The target is the toxin Doc, from the Terrabacteria group.

Target sequence: MIYLTLDELVHVAERTLGGKVEVRDYGLLEAAVARPRASVFGGDAYPDLKAKTAALLHSLARNHALVDGNKRLALAATIAFLGVNGRRLTFSNDEAYDFIIAVATGDLDDVAAIAARIRDSIEPR

Starting nanobody, numbered sequentially rather than by an antibody scheme: EVQLVESGGGLVQPGGSLRLSCAASGFIIRVFAFAWYRQAPGKGRELVAGITEGGFTRYADSVKGRFTISRDNAKNTLYLQMNSLRPEDTAVYYCAAYKLTVGYPPKWIVYWGQGTLVTVSS

Predicted complex (target, then binder):
């Protein structure tokens, strides 16, 4: 399991937003990259790649770490995290947009449900 | 304000079943994990079962195969199905909710319910 660092997440944001990255709270970015490693009850809170990815996406889409571009960062970071772990998303651009909007608005708020959507939409690279 | 309200406790004979419920309210951000703990008279509180938002479950060895933890995320409700109950399962059962802080470093904040009594006796 390869995890994104804060520096890598910031680089993803810079590439995604064309250098116009205004970070409201770096602590929220750091918390988001730390969430996939969270442990509880003596084990991983998010035991597999799809659950870890769902947790990262949920935090980035919902916590408003950036002034603007949080949804775009959430998608780009999801792609990067899956990619460093040997997976790619199979979503069309429209499907990816609808998915990210659903997470950001809370229409898809359940991490288990988010993970299921990711599981159904990833393949080996 | 996070509030947890347990229900479903009571008196049951050995070999019987009970289903405990824990209704969670007041969450702005989803609870990331739930657990059931229990405390028998004269003993410390012990983990019975835990479940994460990603679906990972953990059980105490003493209840494995007899108890099942589950959650209904749409209702923000946690359940504990207790089958094949034994007198040693007699305890006050507490619901716990775990919320990960939104800052760095991430820490677990744990919220507790008031408890519901389960008595297993002839």
């Amino acid at each position: 399991m390869i995890y994104l660092t804060l520096d890598e997440l910031v680089h993803v944001a810079e590439r995604t937003l064309g250098g116009k990255v205004e970070v409201r709270d770096y602590g929220l970015l750091e918390a988001a990259v730390a969430r996939p490693r969270a442990s509880v009850f003596g084990g991983d809170a998010y035991p597999d790649l799809k659950a870890k990815t769902a947790a990262l996406l949920h935090s980035l889409a919902r916590n408003h770490a950036l002034v603007d571009g949080n949804k775009r960062l959430a998608l780009a970071a999801t792609i990067a995290f899956l990619g460093v772990n040997g997976r790619r998303l199979t979503f069309s651009n429209d499907e990816a947009y609808d998915f990210i909007i659903a997470v950001a608005t809370g229409d898809l708020d359940d991490v288990a449900a988010i993970a299921a959507r990711i599981r159904d939409s990833i393949e080996p690279r | 304000e996070v509030q947890l309200v347990e229900s479903g406790g009571g008196l049951v004979q050995p070999g019987g079943s009970l289903r405990l419920s824990c209704a969670a309210s007041g969450f702005i951000i989803r609870v990331f994990a739930f657990a059931w703990y229990r405390q028998a008279p004269g003993k410390g509180r012990e983990l019975v079962a835990g479940i994460t938002e990603g679906g990972f479950t953990r059980y105490a060895d003493s209840v494995k195969g007899r108890f099942t933890i589950s959650r209904d995320n749409a209702k923000n409700t946690l359940y504990l199905q207790m089958n094949s109950l034994r007198p040693e399962d007699t305890a006050v059962y507490y619901c716990a909710a775990y919320k990960l802080t939104v800052g760095y470093p991430p820490k677990w904040i744990v919220y507790w319910g008031q408890g519901t009594l389960v008595t297993v006796s002839s």

Every structure and binding outcome here is a computational prediction, and none comes from an assay.

The first design makes the mutation G50N in the nanobody's CDR2, where glycine only grazes the target's F41. Does it favour or disfavour binding?

Prediction: It strongly disfavours binding. The variant has no reliable docked position, so the starting design remains the running best. Glycine has no side chain, and asparagine may crowd the target's ring with a polar group.

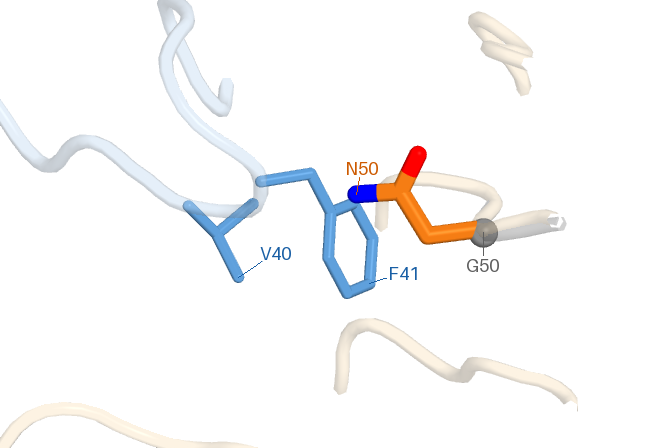
G50N laid onto the earlier pose near target V40 and F41, with the old residue gray, the new one orange and the target's residues blue. Each close-up shows one of several predicted models, with close polar atoms joined by dashes; a bond that most other predictions lack is treated as absent in the text.

In CDR3, Y98 rests against the target's V40 and F41. Does Y98R send binding up or down, or leave it flat?

Prediction: Down. No convincing complex emerges, and the mutation is dropped. Both target residues are hydrophobic, so they probably offer little to make up for taking arginine's charge out of water.

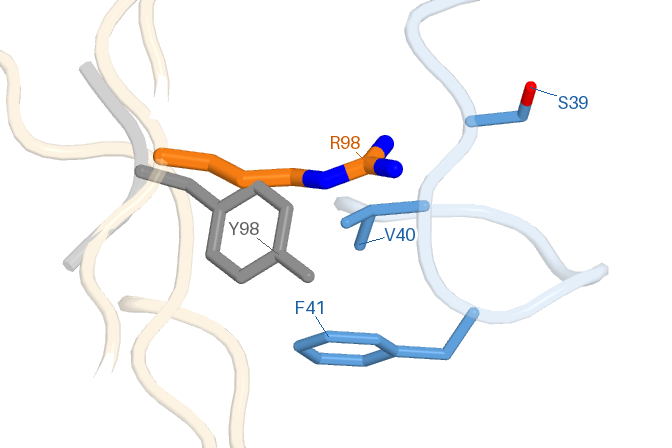
Y98R laid onto the earlier pose, beside target S39, V40 and F41.

A33D replaces a CDR1 alanine that touches the target's F41. What is the consequence for binding?

Prediction: A steep decline. The nanobody can no longer be placed with confidence, and A33 stays. Burying a carboxylate against a phenyl ring is likely to be costly where a methyl group sat comfortably.

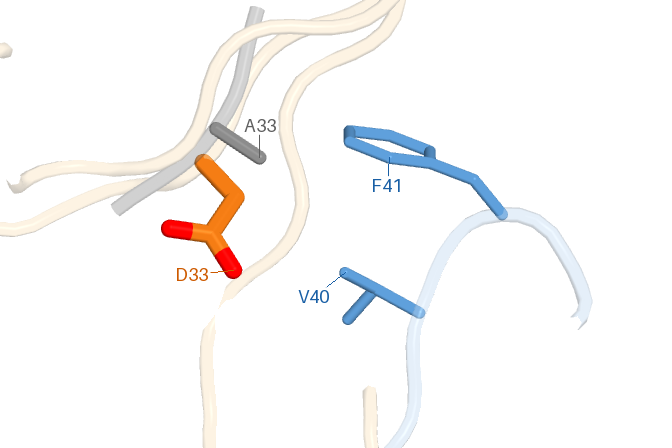
A33D beside target V40 and F41.

The next design combines R30W in CDR1 with T52K and F56V in CDR2. R30 touches target D109 and forms a salt bridge with D110, T52 contacts target A45 and hydrogen-bonds to its backbone, and F56 leans on target P47. Is the set affinity-enhancing, affinity-reducing or affinity-neutral?

Prediction: Strongly affinity-reducing. It yields no dependable pose and is discarded. Tryptophan cannot keep the salt bridge, which may contribute, but any of the three mutations could be responsible.

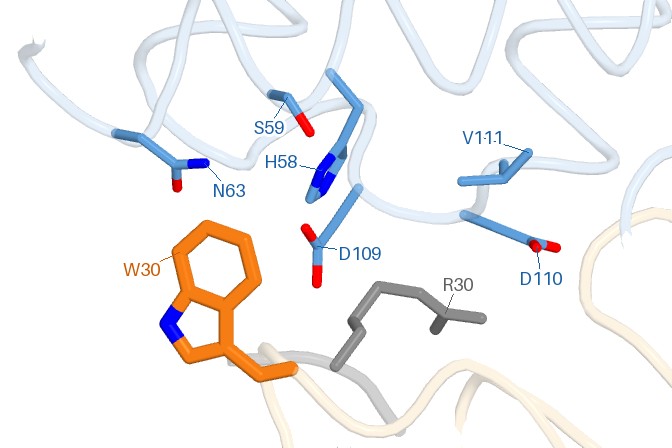
R30W laid onto the earlier pose, with target residues including H58, D109 and D110.

F32Q in CDR1 comes with G50F and F56H in CDR2. F32 and G50 only brush the target's Y46 and F41, respectively, while F56 meets its P47. Do these mutations favour or disfavour binding?

Prediction: They disfavour binding. The running best is unchanged, and the variant's placement is too uncertain to interpret. Crowding at position 50 would fit both this result and G50N, though the loss of two native phenylalanines could also matter.

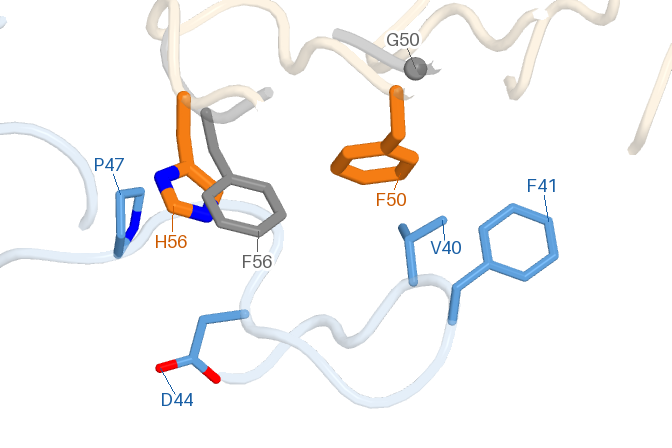
F56H and G50F with target V40, F41, D44 and P47.

E53D shortens a CDR2 residue that forms a salt bridge with target R35, hydrogen-bonds to Y46, touches Y46 and V111, and makes a backbone hydrogen bond with A112. Alongside it, V102L enlarges a CDR3 contact with target L28. Is binding up, down or flat?

Prediction: Flat. D53 keeps the salt bridge, the Y46 hydrogen bond and the V111 contact, and L102 still meets L28. Elsewhere, binder R58 gains a hydrogen bond to the backbone of target G42, while binder Y104 leaves target G27. These conservative swaps seem to preserve most of the chemistry, and neither is adopted here.

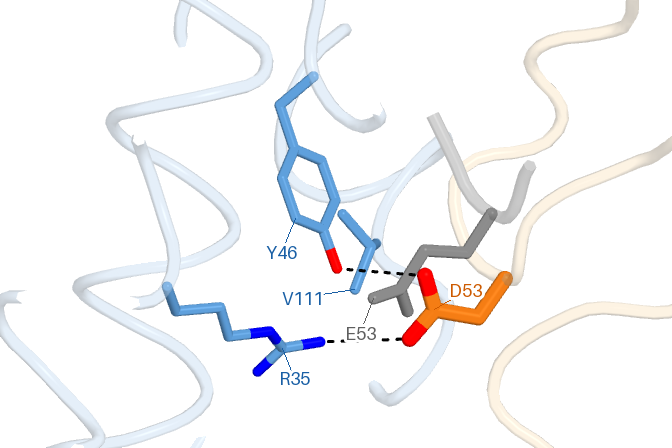
E53D with target R35, Y46 and V111.

R30E reverses the CDR1 charge paired with target D110, while E53Y removes the CDR2 charge paired with target R35. What follows for binding?

Prediction: A decline. With no trustworthy pose, the reason is a guess: neither original salt bridge can survive, and E30 might be repelled by the target's D109 and D110. Both mutations are left behind.

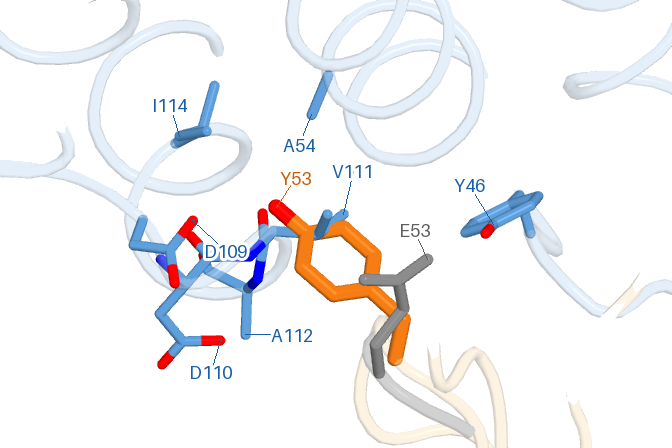
E53Y laid onto the earlier pose, with target residues including Y46, D110, V111 and A112.

F32R and A33V in CDR1 are joined by Y98L in CDR3. F32 skims target Y46, A33 touches target F41, and Y98 meets both V40 and F41. Is this design affinity-enhancing, affinity-reducing or affinity-neutral?

Prediction: Affinity-reducing. The binding mode is unresolved, and the starting design holds. Valine and leucine are hydrophobic, but their branched shapes may fit poorly around F41, or the new charge at position 32 may be at fault.

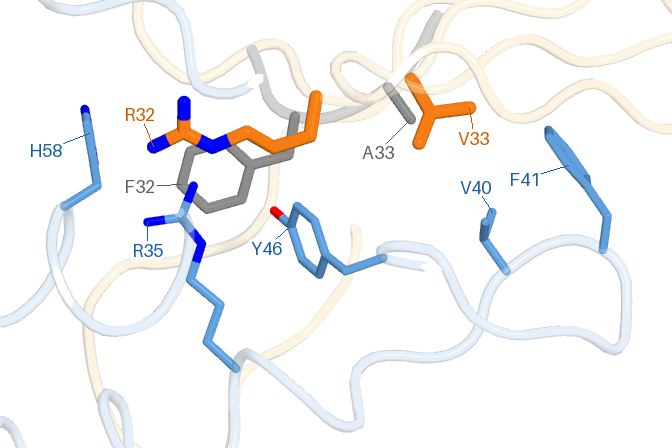
F32R and A33V with target R35, V40, F41, Y46 and H58.

Another combination is R30S, F32L and Y98V. It alters the salt bridge partner of target D110, the faint contact with target Y46, and the ring against target V40 and F41. Does it favour or disfavour binding?

Prediction: It disfavours binding. No clear docking arrangement appears, and the set is dropped. All three side chains shrink and one loses its charge, so lost interactions are plausible, though no single mutation can be blamed.

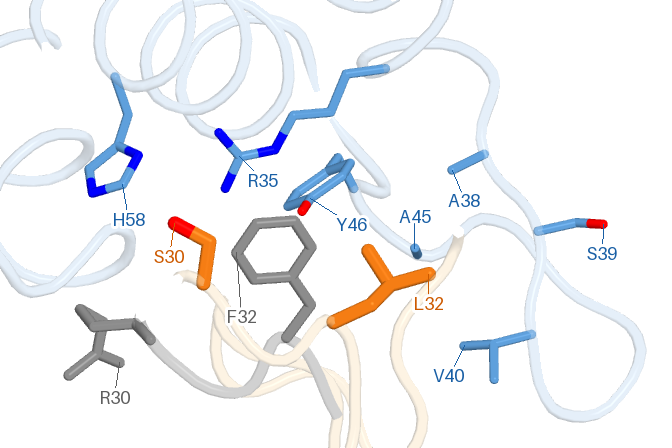
R30S and F32L laid onto the earlier pose, with target residues including R35, A38, Y46 and H58.

The nanobody's R58, in CDR2, lies against target F41 and hydrogen-bonds to its backbone. With R58Y, is binding up, down or flat?

Prediction: Up, by a wide margin. Y58 keeps the F41 contact without the hydrogen bond. Binder R30, F32 and T52 gain contacts with target H58, A38 and F41, respectively, while binder F56 leaves target P47 and binder W108 loses its hydrogen bond to the backbone of target S39. An aromatic ring probably makes a better neighbour for F41 than a flexible, charged arginine. R58Y becomes the running best.

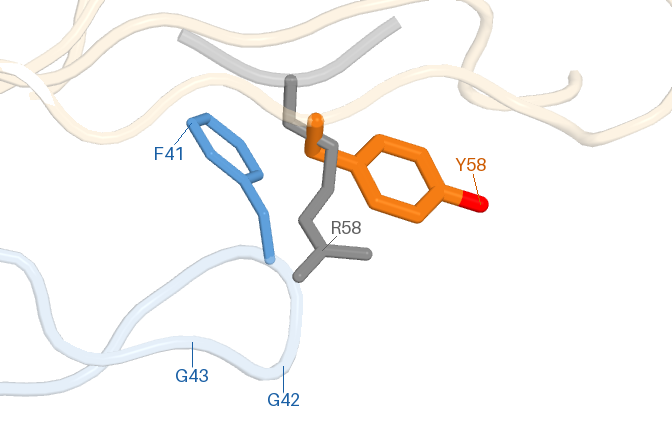
R58Y with target F41, G42 and G43.

On this background, T52 in CDR2 touches target F41 and A45 and hydrogen-bonds to the A45 backbone, while Y98 in CDR3 also meets F41. What do T52R and Y98D together mean for binding?

Prediction: A sharp decline. The pair gives no credible pose and is rejected. As with A33D and Y98R, charge near F41 is a likely problem, although this design does not separate the two mutations.

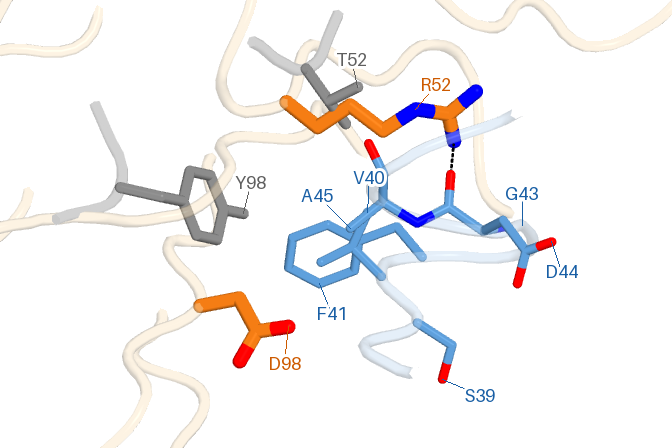
T52R and Y98D with target residues including V40, F41, D44 and A45.

V31T changes a CDR1 residue with no consistent target contact, and Y98A removes the CDR3 ring that touches target F41. Is the pair affinity-enhancing, affinity-reducing or affinity-neutral?

Prediction: Affinity-enhancing. The pose shifts, with A98 still against F41 and T31 just reaching target D110. Framework residue Y37 now meets F41 too, and binder R30 trades its contact with target H58 for a renewed salt bridge to D110. Binder F32 loses target A38 and V40.

Alanine may let F41 settle closer to the framework. Leucine and valine at position 98 appeared in losing designs, but they are larger and had different companions. Neither mutation is tested alone, and both enter the running best.

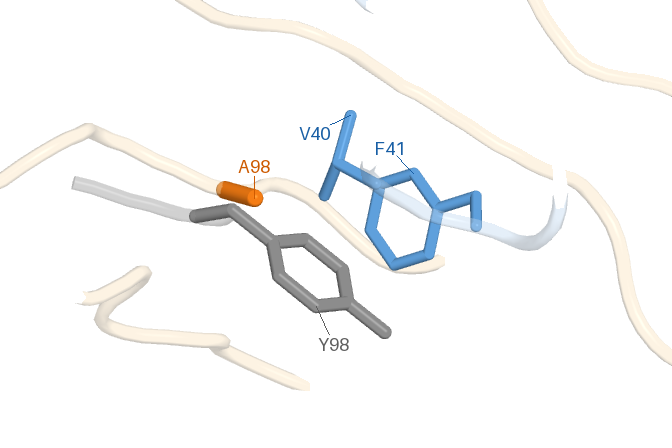
Y98A with target V40 and F41.

F34M in CDR1 accompanies L100Y and G103D in CDR3. F34 has only a glancing contact with target F41, L100 lies against target R35, and G103 brushes target L28 and A31. Does the trio favour or disfavour binding?

Prediction: It favours binding. M34 remains marginal, Y100 keeps the R35 contact, and D103 finds no steady partner. Binder V102 now reaches target H58, S59 and R62. Meanwhile, binder E53 loses its salt bridge to R35 and its hydrogen bond to target Y46, and binder T52 no longer nestles against target A45.

Tyrosine can pair well with arginine through a cation–π interaction. That or the new V102 contacts could explain the gain, but the credit stays with the group, and all three carry forward.

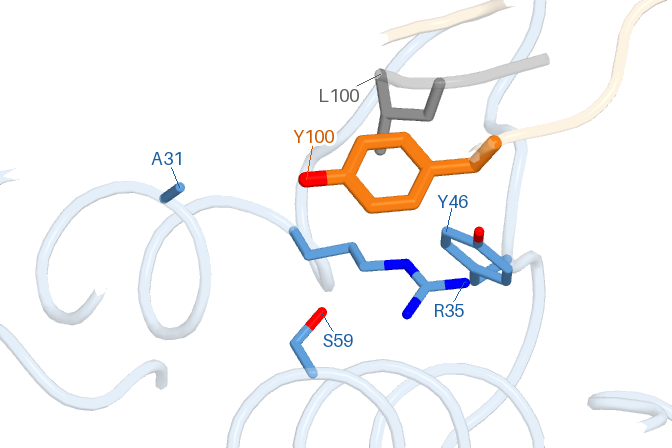
L100Y with target A31, R35, Y46 and S59.

E53D and V102L return, now with Y104A in CDR3. At this point E53 sits near the like-charged target D110, V102 touches target H58, S59 and R62, and Y104 rests on target L28. Is binding up, down or flat?

Prediction: Up. D53 remains near D110, L102 keeps the same partners, and A104 touches target G27 as well as L28, while binder P106 loses L28. A smaller residue at 104 may let the loop lie closer to that helix. The other two mutations were neutral earlier, but their surroundings have changed, so Y104A cannot take sole credit. This design is the new running best.

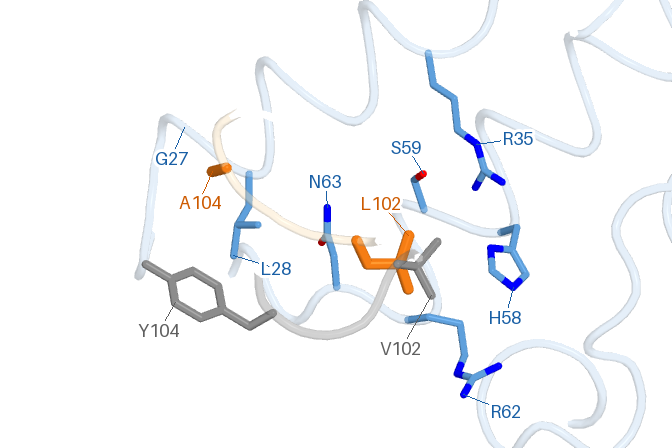
V102L and Y104A with target residues including G27, L28, H58, S59 and R62.

D53W replaces the CDR2 aspartate near the target's acidic D110 with a large, uncharged ring system. What is the consequence for binding?

Prediction: A large decline. W53 contacts target Y46 and A112, and the like-charge pairing is gone, so the contacts do not explain the loss. Tryptophan may simply be too bulky here. D53 stays.

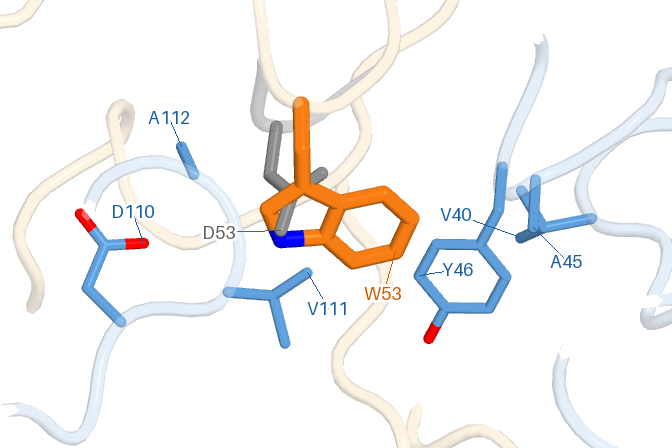
D53W with target residues including Y46, D110 and A112.

A96, at the base of CDR3, touches the target's F41. Is A96L affinity-enhancing, affinity-reducing or affinity-neutral?

Prediction: Affinity-reducing. L96 still meets F41, but binder A98 loses that contact, and binder Y58 loses the hydrogen bonds it now makes in the running best to the backbone of target V40 and F41. Binder T52 gains contacts with target V40 and A45, including a hydrogen bond to the A45 backbone, apparently without compensating. Leucine probably nudges F41 out of its seat, and alanine is retained.

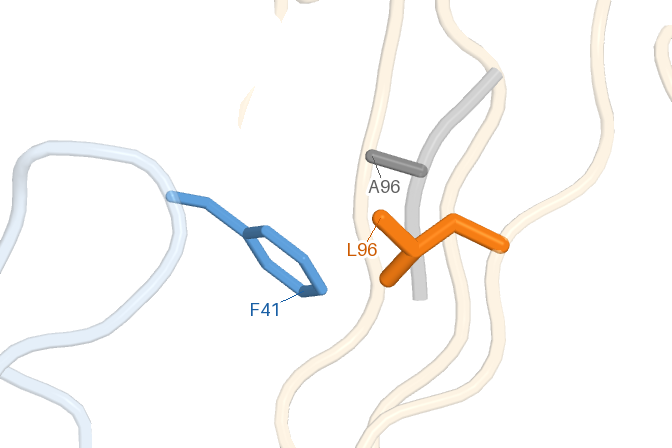
A96L with target F41.

F56V trims the CDR2 side chain that lies against target P47. Does it favour or disfavour binding?

Prediction: It does neither. V56 still reaches P47, which suggests that this contact does not need an aromatic ring. The running best keeps F56.

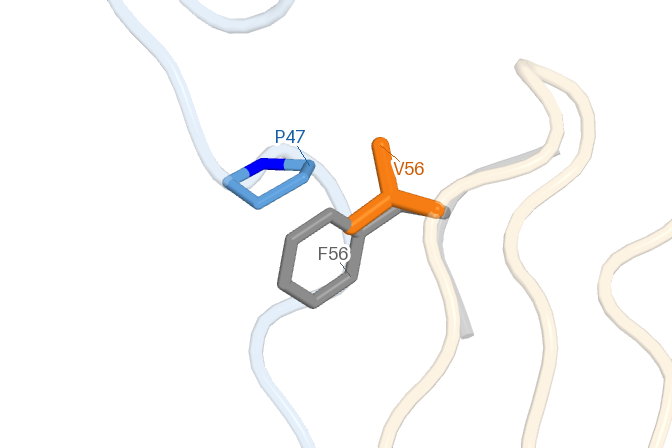
F56V with target P47.

A33M in CDR1 is combined with A96Y and A97F in CDR3. A33 and A96 both contact target F41, while A97 only grazes it. Is binding up, down or flat?

Prediction: Far down. M33 meets target V40 instead, Y96 stays on F41, and F97 has no lasting contact. Binder Y37 loses F41, and binder Y58 loses its hydrogen bonds to the target backbone. In exchange, binder T31 reaches target D109, and binder D53 touches target V111 and forms a salt bridge with R35. The added bulk probably overfills the space around F41, and the set is discarded.

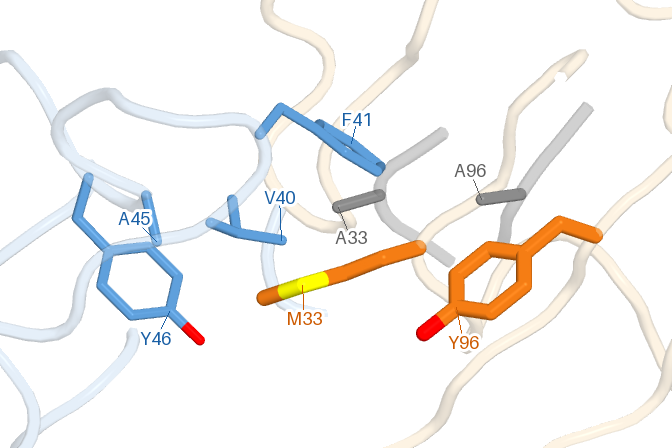
A33M and A96Y with target V40, F41, A45 and Y46.

The best design overall carries V31T, F34M, E53D, R58Y, Y98A, L100Y, V102L, G103D and Y104A. It has a confidently modelled interface and is predicted to bind far better than the starting nanobody.

Final sequence: EVQLVESGGGLVQPGGSLRLSCAASGFIIRTFAMAWYRQAPGKGRELVAGITDGGFTYYADSVKGRFTISRDNAKNTLYLQMNSLRPEDTAVYYCAAAKYTLDAPPKWIVYWGQGTLVTVSS

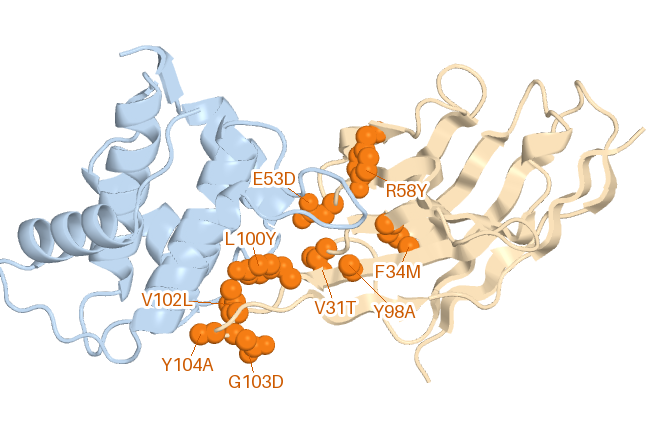
The whole final complex, with the target pale blue, the nanobody pale orange and the side chains that differ from the start as orange spheres.

Above all, the predictions favour an uncharged pocket with room for Doc's F41. Binder A33, A35, A96 and A98 line it along with Y37 and V110, while W108 covers target V40 and A45. Tyrosine at binder position 58 is the one mutation predicted to help on its own, and in the final model it hydrogen-bonds to the backbone of target V40 and F41.

Around that pocket, the favoured design pairs binder R30 with target D110 and lays Y100 against target R35. It puts leucine at 102 against target H58, S59 and R62, and a small residue at 104 against target G27 and L28. These preferences are less certain because they come from combined mutations. Position 56 accepts either phenylalanine or valine.

The predictions argue against new charges near F41, larger side chains at binder positions 33, 50 and 96, and tryptophan at 53. Even hydrophobic mutations are expected to weaken binding if they take up the space that F41 needs.